Scientist: How does a small protein grip an exposed strand edge, where backbone groups need hydrogen bonds and greasy side chains lie among acidic ones? Our target is a type II toxin-antitoxin HicB family antitoxin from Avibacterium paragallinarum.

Target: MIFTVAVETPQNEDQAFGMAVPALCQLNYGCFSAADTVEELLPMVTEAIRLNLESMVDDGIDLTTLHDKGYAHYKTDPDYADFDSWLLVDIDLTEYLGDKQTIAIDIPDYLLKRVDRRIAEMGNIYKTRSGFFATAAHRELYAHGNPES

Starting 69-residue minibinder: EIEKEYLVEYEVSEDGKIYLFAKPIDSDLPYKITFVSKIEKKEDLSLEEQIEVTKKRLISLIKKVKGNR

Predicted starting complex, target first:
């Protein structure tokens, strides 16, 4: 999942960079970090995101409900008006979705060939068939927003 | 202006990081706000002083995000 990160650049040498993760600042959650240098921004916020995701899993939150509204949205959001810079961080949610289970599924051959082609074309995003299907399932659960009961 | 108060717990790691876990003081909910930063080994600040500065930084960030809600 791609997370938008709001960054507050230091005003002087005694102030650190501040970071907030808007997608994780909802439902009484909050995800924040700080770093002294530009090189530390990504490692620090990545750890903060992982820690918050672990807490959400422990609380029983369905991570498939997480939604990042995108950089274009947050940069104009009054809630983030005090932040001047933005990062995008890609976090693999698979490790937070619980224990892995091996399942057998039937998939039409032509569809599976298209999946394998997409994995090959986007190998920096999709590493395996399992990773592809986990991502696809997450998107499908989110795409409909309001499941009927 | 009365600022919203938070309960903050901390943990310090062996690799030199501060972890903060916060919640509103008036909440019975679990600690759901997380923060991670690196400890700076400066001669001017004790570990306890650096923890307090870090707590203030977290609260400042929270207020920037939640001040318009």

Colleague: All structures and outcomes here are computed predictions, not measurements. The binder's third strand pairs with target G30, F32 and A34. Its second strand faces target E47 and L51 on a helix, while its own helix covers target F32 and F83. Each trial changes the parent, meaning the best design so far.

Scientist: What happens to affinity with P30E/I33V/F35I/R69P?

Colleague: Predicted affinity falls. On the pairing strand, V33 keeps its contacts, but I35 no longer reaches target A34. Terminal P69 gives up a salt bridge to target D79. Either loss could contribute.

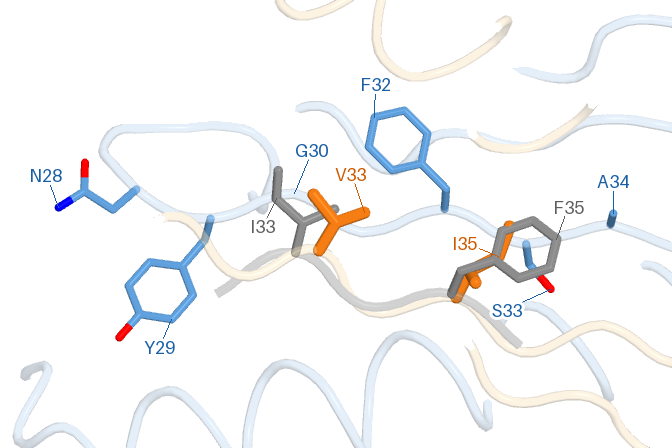
I33V and F35I near target G30, F32 and A34, with old side chains gray, new ones orange and target residues blue. Here and below, any dashes link polar atoms that lie close in one sampled model; the text follows the consensus of the predictions, so the two can differ.

Scientist: Would D28E/F35I/E40P/V65F bind more weakly or more strongly?

Colleague: Much more weakly, the prediction suggests, and no reliable arrangement emerges. The parent's helical V65 nestles against target F32, Y80 and F83. Phenylalanine might crowd them, but contacts cannot settle that.

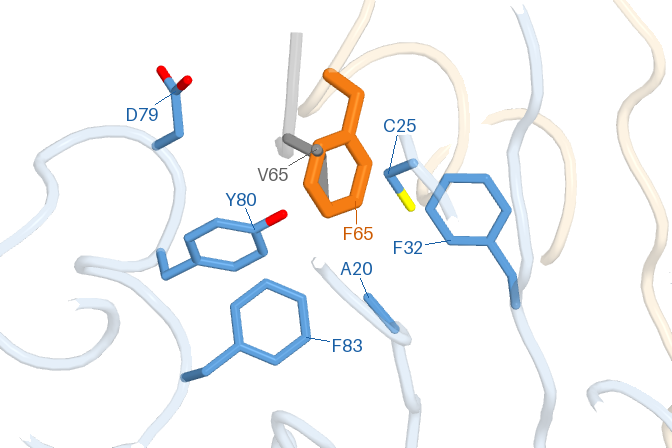
V65F beside target F32, Y80 and F83.

Scientist: Does I33T/V36Y/R57L/I62D improve affinity?

Colleague: No, predicted affinity drops sharply, leaving the placement uncertain. Binder I33 and I62 both touch target F32, so polar replacements plausibly hurt. L57 also cannot keep arginine's salt bridge to target E8.

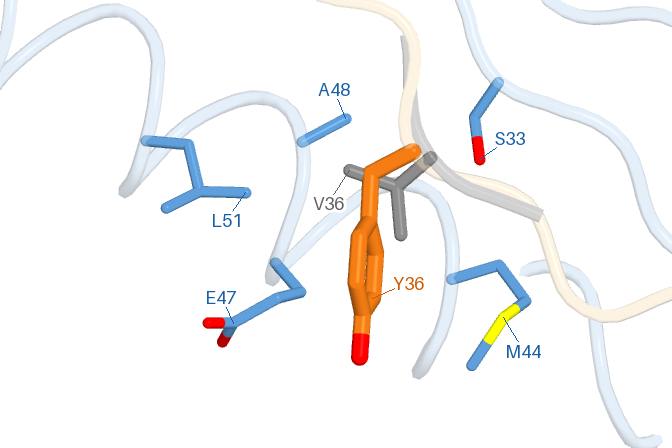
V36Y near target E47 and A48.

Scientist: Characterise the effect of E1S/Y19R/E40N.

Colleague: Favourable: modelled binding improves, making this the parent. On the second strand, R19 turns a hydrogen bond with target E47 into a salt bridge and touches target L51. Loop residue N40 removes a negative charge near target D36, while S1 makes no lasting contact. Better charge matching is a likely explanation.

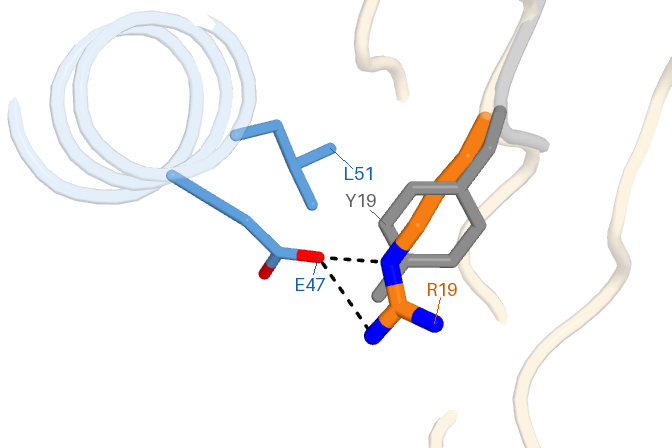
Y19R with target E47 and L51.

Scientist: Would R19I/F35L/K64R/K66R make the binder better?

Colleague: Probably not; the prediction looks worse. I19 keeps target L51 but loses the E47 salt bridge, and L35 loses target A34. In the helix, R64 still pairs with target E8 but leaves D82 and F83. R66's new hydrogen bond to the target's Y29 backbone apparently cannot compensate.

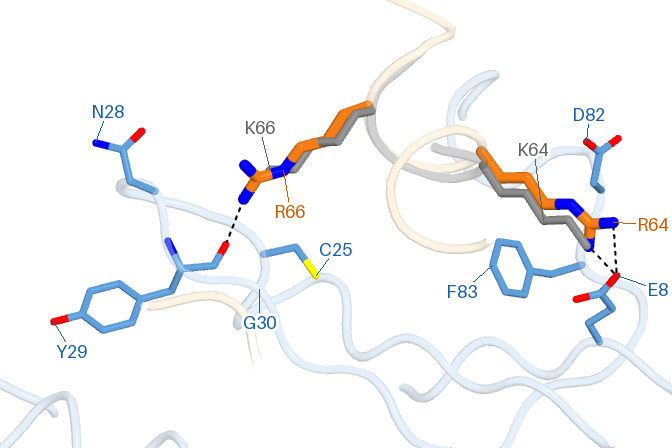
K64R and K66R near target E8, Y29, D82 and F83.

Scientist: Is K17G/V36E/L61F/I62L enhancing, neutral or detrimental?

Colleague: Strongly detrimental, as computed. G17 abandons target M44 and E47. E36 keeps the strand pairing but puts an acid beside target E47, probably an unwelcome neighbour. Helical F61 and L62 retain their partners.

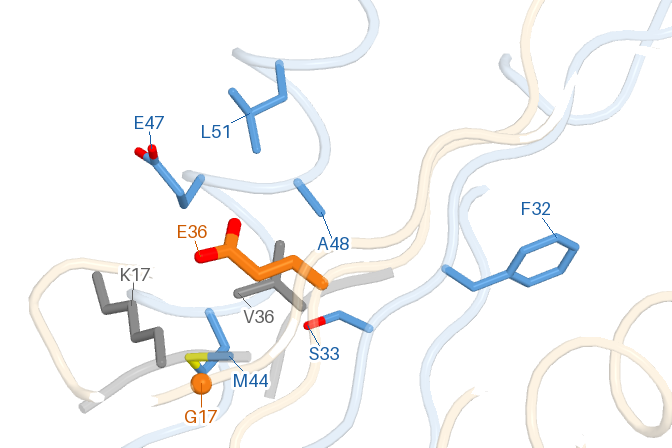
V36E and K17G near target M44, E47 and A48.

Scientist: How does affinity respond to R19Y/L29I/N40Q/G67I?

Colleague: Predicted affinity holds roughly steady, so the parent stays. The binder shifts, and Y19 trades the salt bridge to target E47 for a hydrogen bond. Q40 hydrogen-bonds to target D36, and helical I67 reaches target C25, N28, Y29 and F32. Gains and losses may cancel.

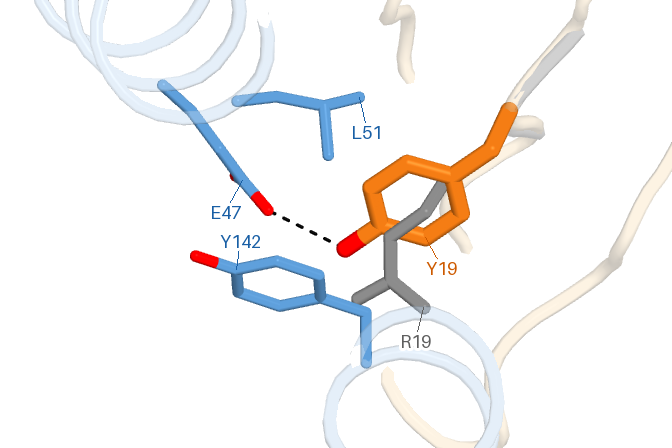
R19Y near target E47 and L51, with the old binder laid onto the new pose.

Scientist: Would K17E/Y31M/I59E/K66L bind more weakly or more strongly?

Colleague: More strongly, by prediction, and it becomes the parent. Helical L66 now meets target F32, loop M31 adds target Y29, and binder R57 switches its salt bridge from target E8 to D36. E59 makes no steady contact. E17 replaces a salt bridge to target E47 with like charges, so the added nonpolar contact may outweigh a cost.

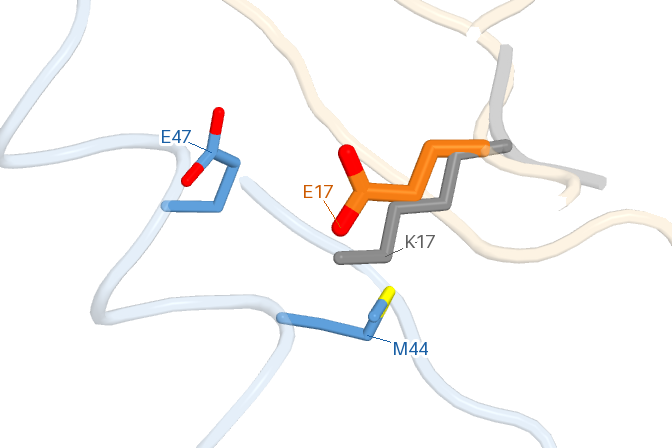
K17E beside target M44 and E47.

Scientist: Does S13T/D15E/L29R/T54A improve affinity?

Colleague: Yes, predicted affinity improves, and all four changes carry forward. None of these positions steadily touches the target before or after, so contacts do not explain the gain.

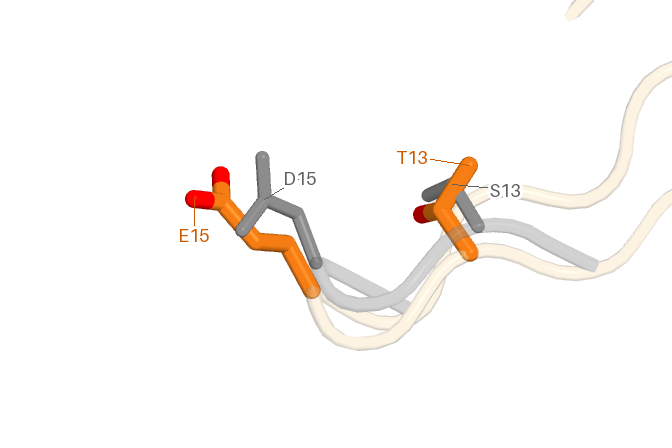
S13T and D15E, with no target residue close enough to draw.

Scientist: What is the effect of F21L/V36D/K38R/L66G?

Colleague: Very unfavourable: modelled binding suffers badly. D36 loses much of the strand pairing, including the bond to target F32. L21 loses target L51, and G66 loses its hold on target F32. R38 forms a salt bridge with target E40, seemingly too little in return.

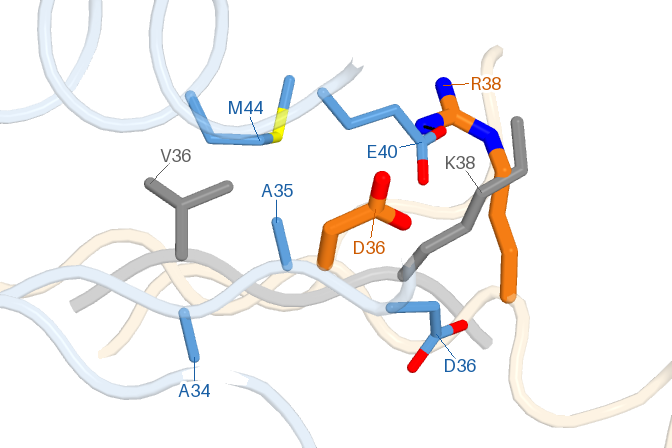
V36D and K38R near target A34, E40 and M44, with the old binder laid onto the new pose.

Scientist: Would R19L/S37V/K38W/L58D make a better binder?

Colleague: Probably not; it looks far worse, with no dependable modelled complex. L19 cannot form the salt bridge to target E47, W38 brings bulk where lysine met target E40 and M44, and D58 puts charge where leucine touched target F32. Any could be responsible.

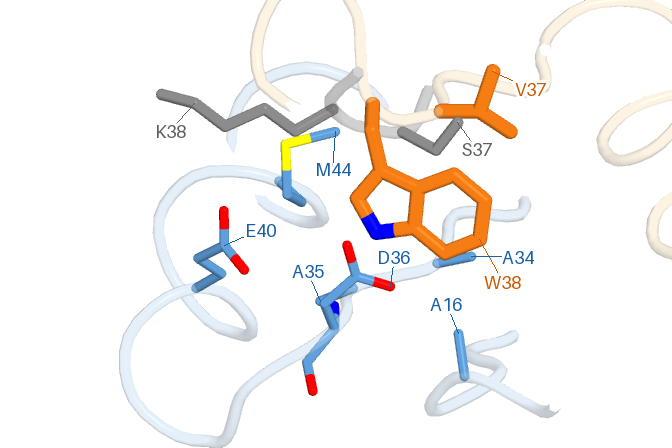
K38W and S37V near target A34, E40 and M44.

Scientist: How would you classify E17Y/V36Q/L61A/N68S?

Colleague: Detrimental, according to the prediction. Y17 removes the like charge near target E47, and Q36 preserves the strand pairing. However, the small helical A61 loses target G18 and F83, and S68 drops a hydrogen bond to target D79, which may explain the decline.

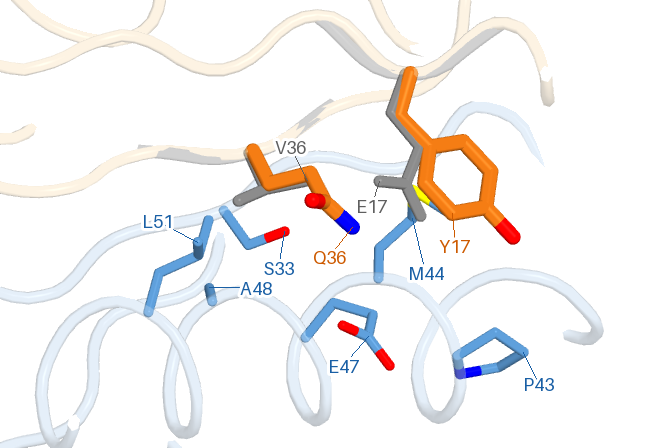
V36Q and E17Y near target M44, E47 and A48.

Scientist: What happens with E15S/K32P/R57E/V65F?

Colleague: Predicted affinity falls steeply. Proline lacks a backbone NH, and P32 loses the backbone bond to target N28 as well as lysine's salt bridge to target D59. E57 forfeits the bridge to target D36. F65 still meets the target's aromatic cluster, so crowding remains unproven.

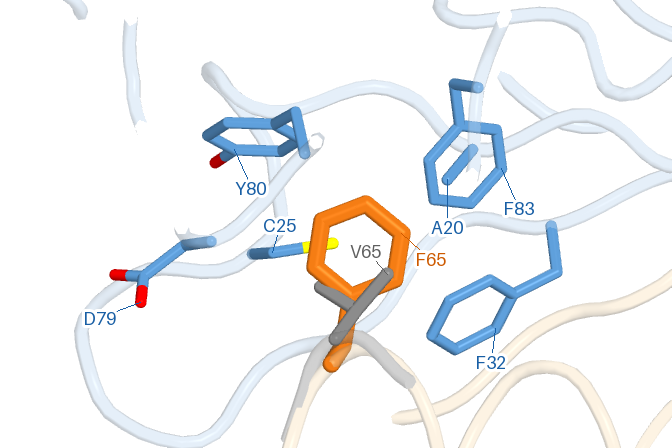
V65F among target A20, F32, Y80 and F83.

Scientist: Would P30I/T34I/F35I/K64L bind more weakly or more strongly?

Colleague: Far more weakly, the prediction says. I34 keeps its backbone bonds, but I35 loses target A34, and L64 exchanges the salt bridge to target E8 for contact with F83. Binder F21 also leaves target L51. Extra hydrophobicity alone seems insufficient.

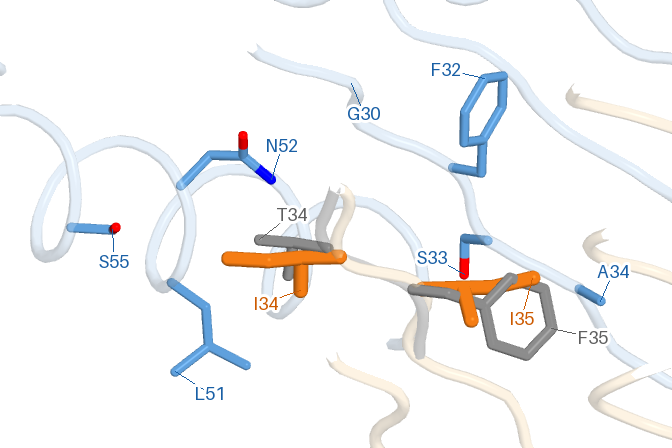
T34I and F35I near target F32, A34, L51 and N52.

Scientist: Does E11Q/F35P/V36L/V65F improve affinity?

Colleague: No, predicted affinity plunges, and the binder cannot be placed reliably. Proline in the middle of the pairing strand could distort it, though the bulkier L36 and F65 are also suspects.

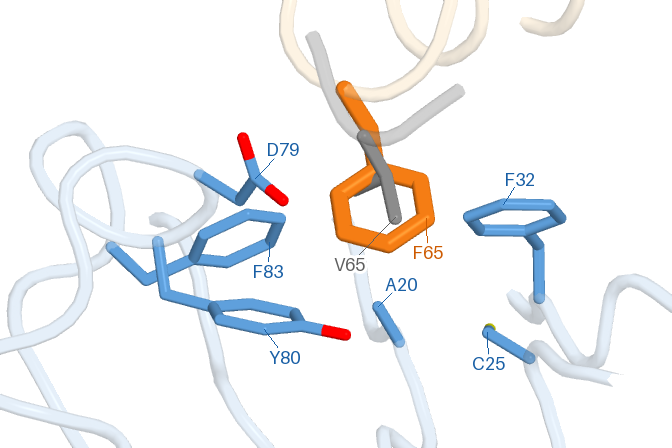
V65F near target C25, F32, Y80 and F83.

Scientist: Characterise M31A/K32S/F35L/K38R.

Colleague: Strongly unfavourable for modelled binding. S32 hydrogen-bonds to target S55 but loses the D59 salt bridge and N28 backbone bond. L35 keeps only target F32. Those losses plausibly outweigh R38's new bridge to target E40.

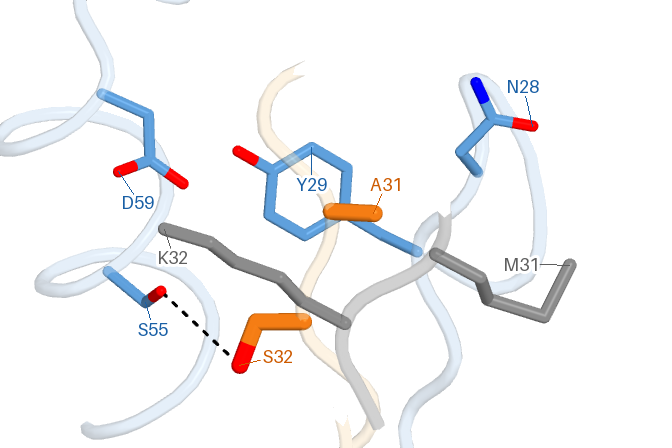
K32S and M31A near target N28, Y29, S55 and D59.

Scientist: Which design is best overall?

Colleague: The one combining E1S/Y19R/E40N, K17E/Y31M/I59E/K66L and S13T/D15E/L29R/T54A. Its predicted binding is far better than the starting design's, with a confidently modelled interface.

Final sequence: SIEKEYLVEYEVTEEGEIRLFAKPIDSDRPMKITFVSKINKKEDLSLEEQIEVAKKRLESLIKKVLGNR

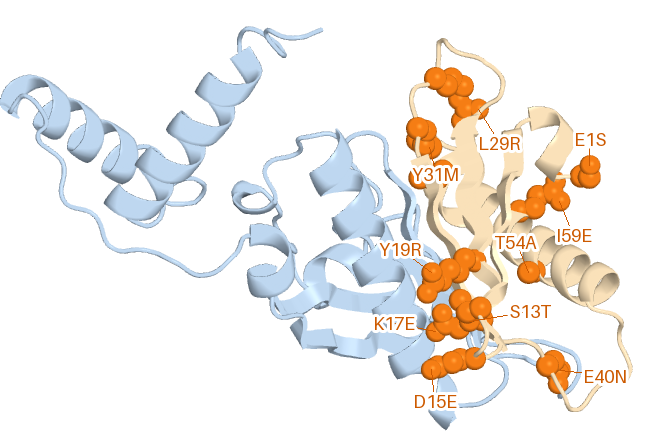
The final complex, with the target pale blue, the binder pale orange and side chains that differ from the start as orange spheres.

Scientist: What does this target want from a binder?

Colleague: The predictions favour an intact strand at binder positions 32 to 36, paired with the target's edge from N28 to A34. Keep aromatic F35 and compact, nonpolar V36: every variant replacing either fares worse, though always alongside other changes. Binder I33, L58, L61, V65 and L66 supply aliphatic cover for target F32, while F21 meets target L51.

Around that core, they favour positive side chains facing acids: binder R19, K32, R57, K64 and R69 opposite target E47, D59, D36, E8 and D79, with neutral N40 near target D36. Not every bridge looks essential, since the best design carries E17 beside target E47. Avoid proline in the pairing strand, acids at binder 36 or against target F32, shrinking L61 or L66, and probably phenylalanine at 65. These remain inferences, because no trial isolates a single change.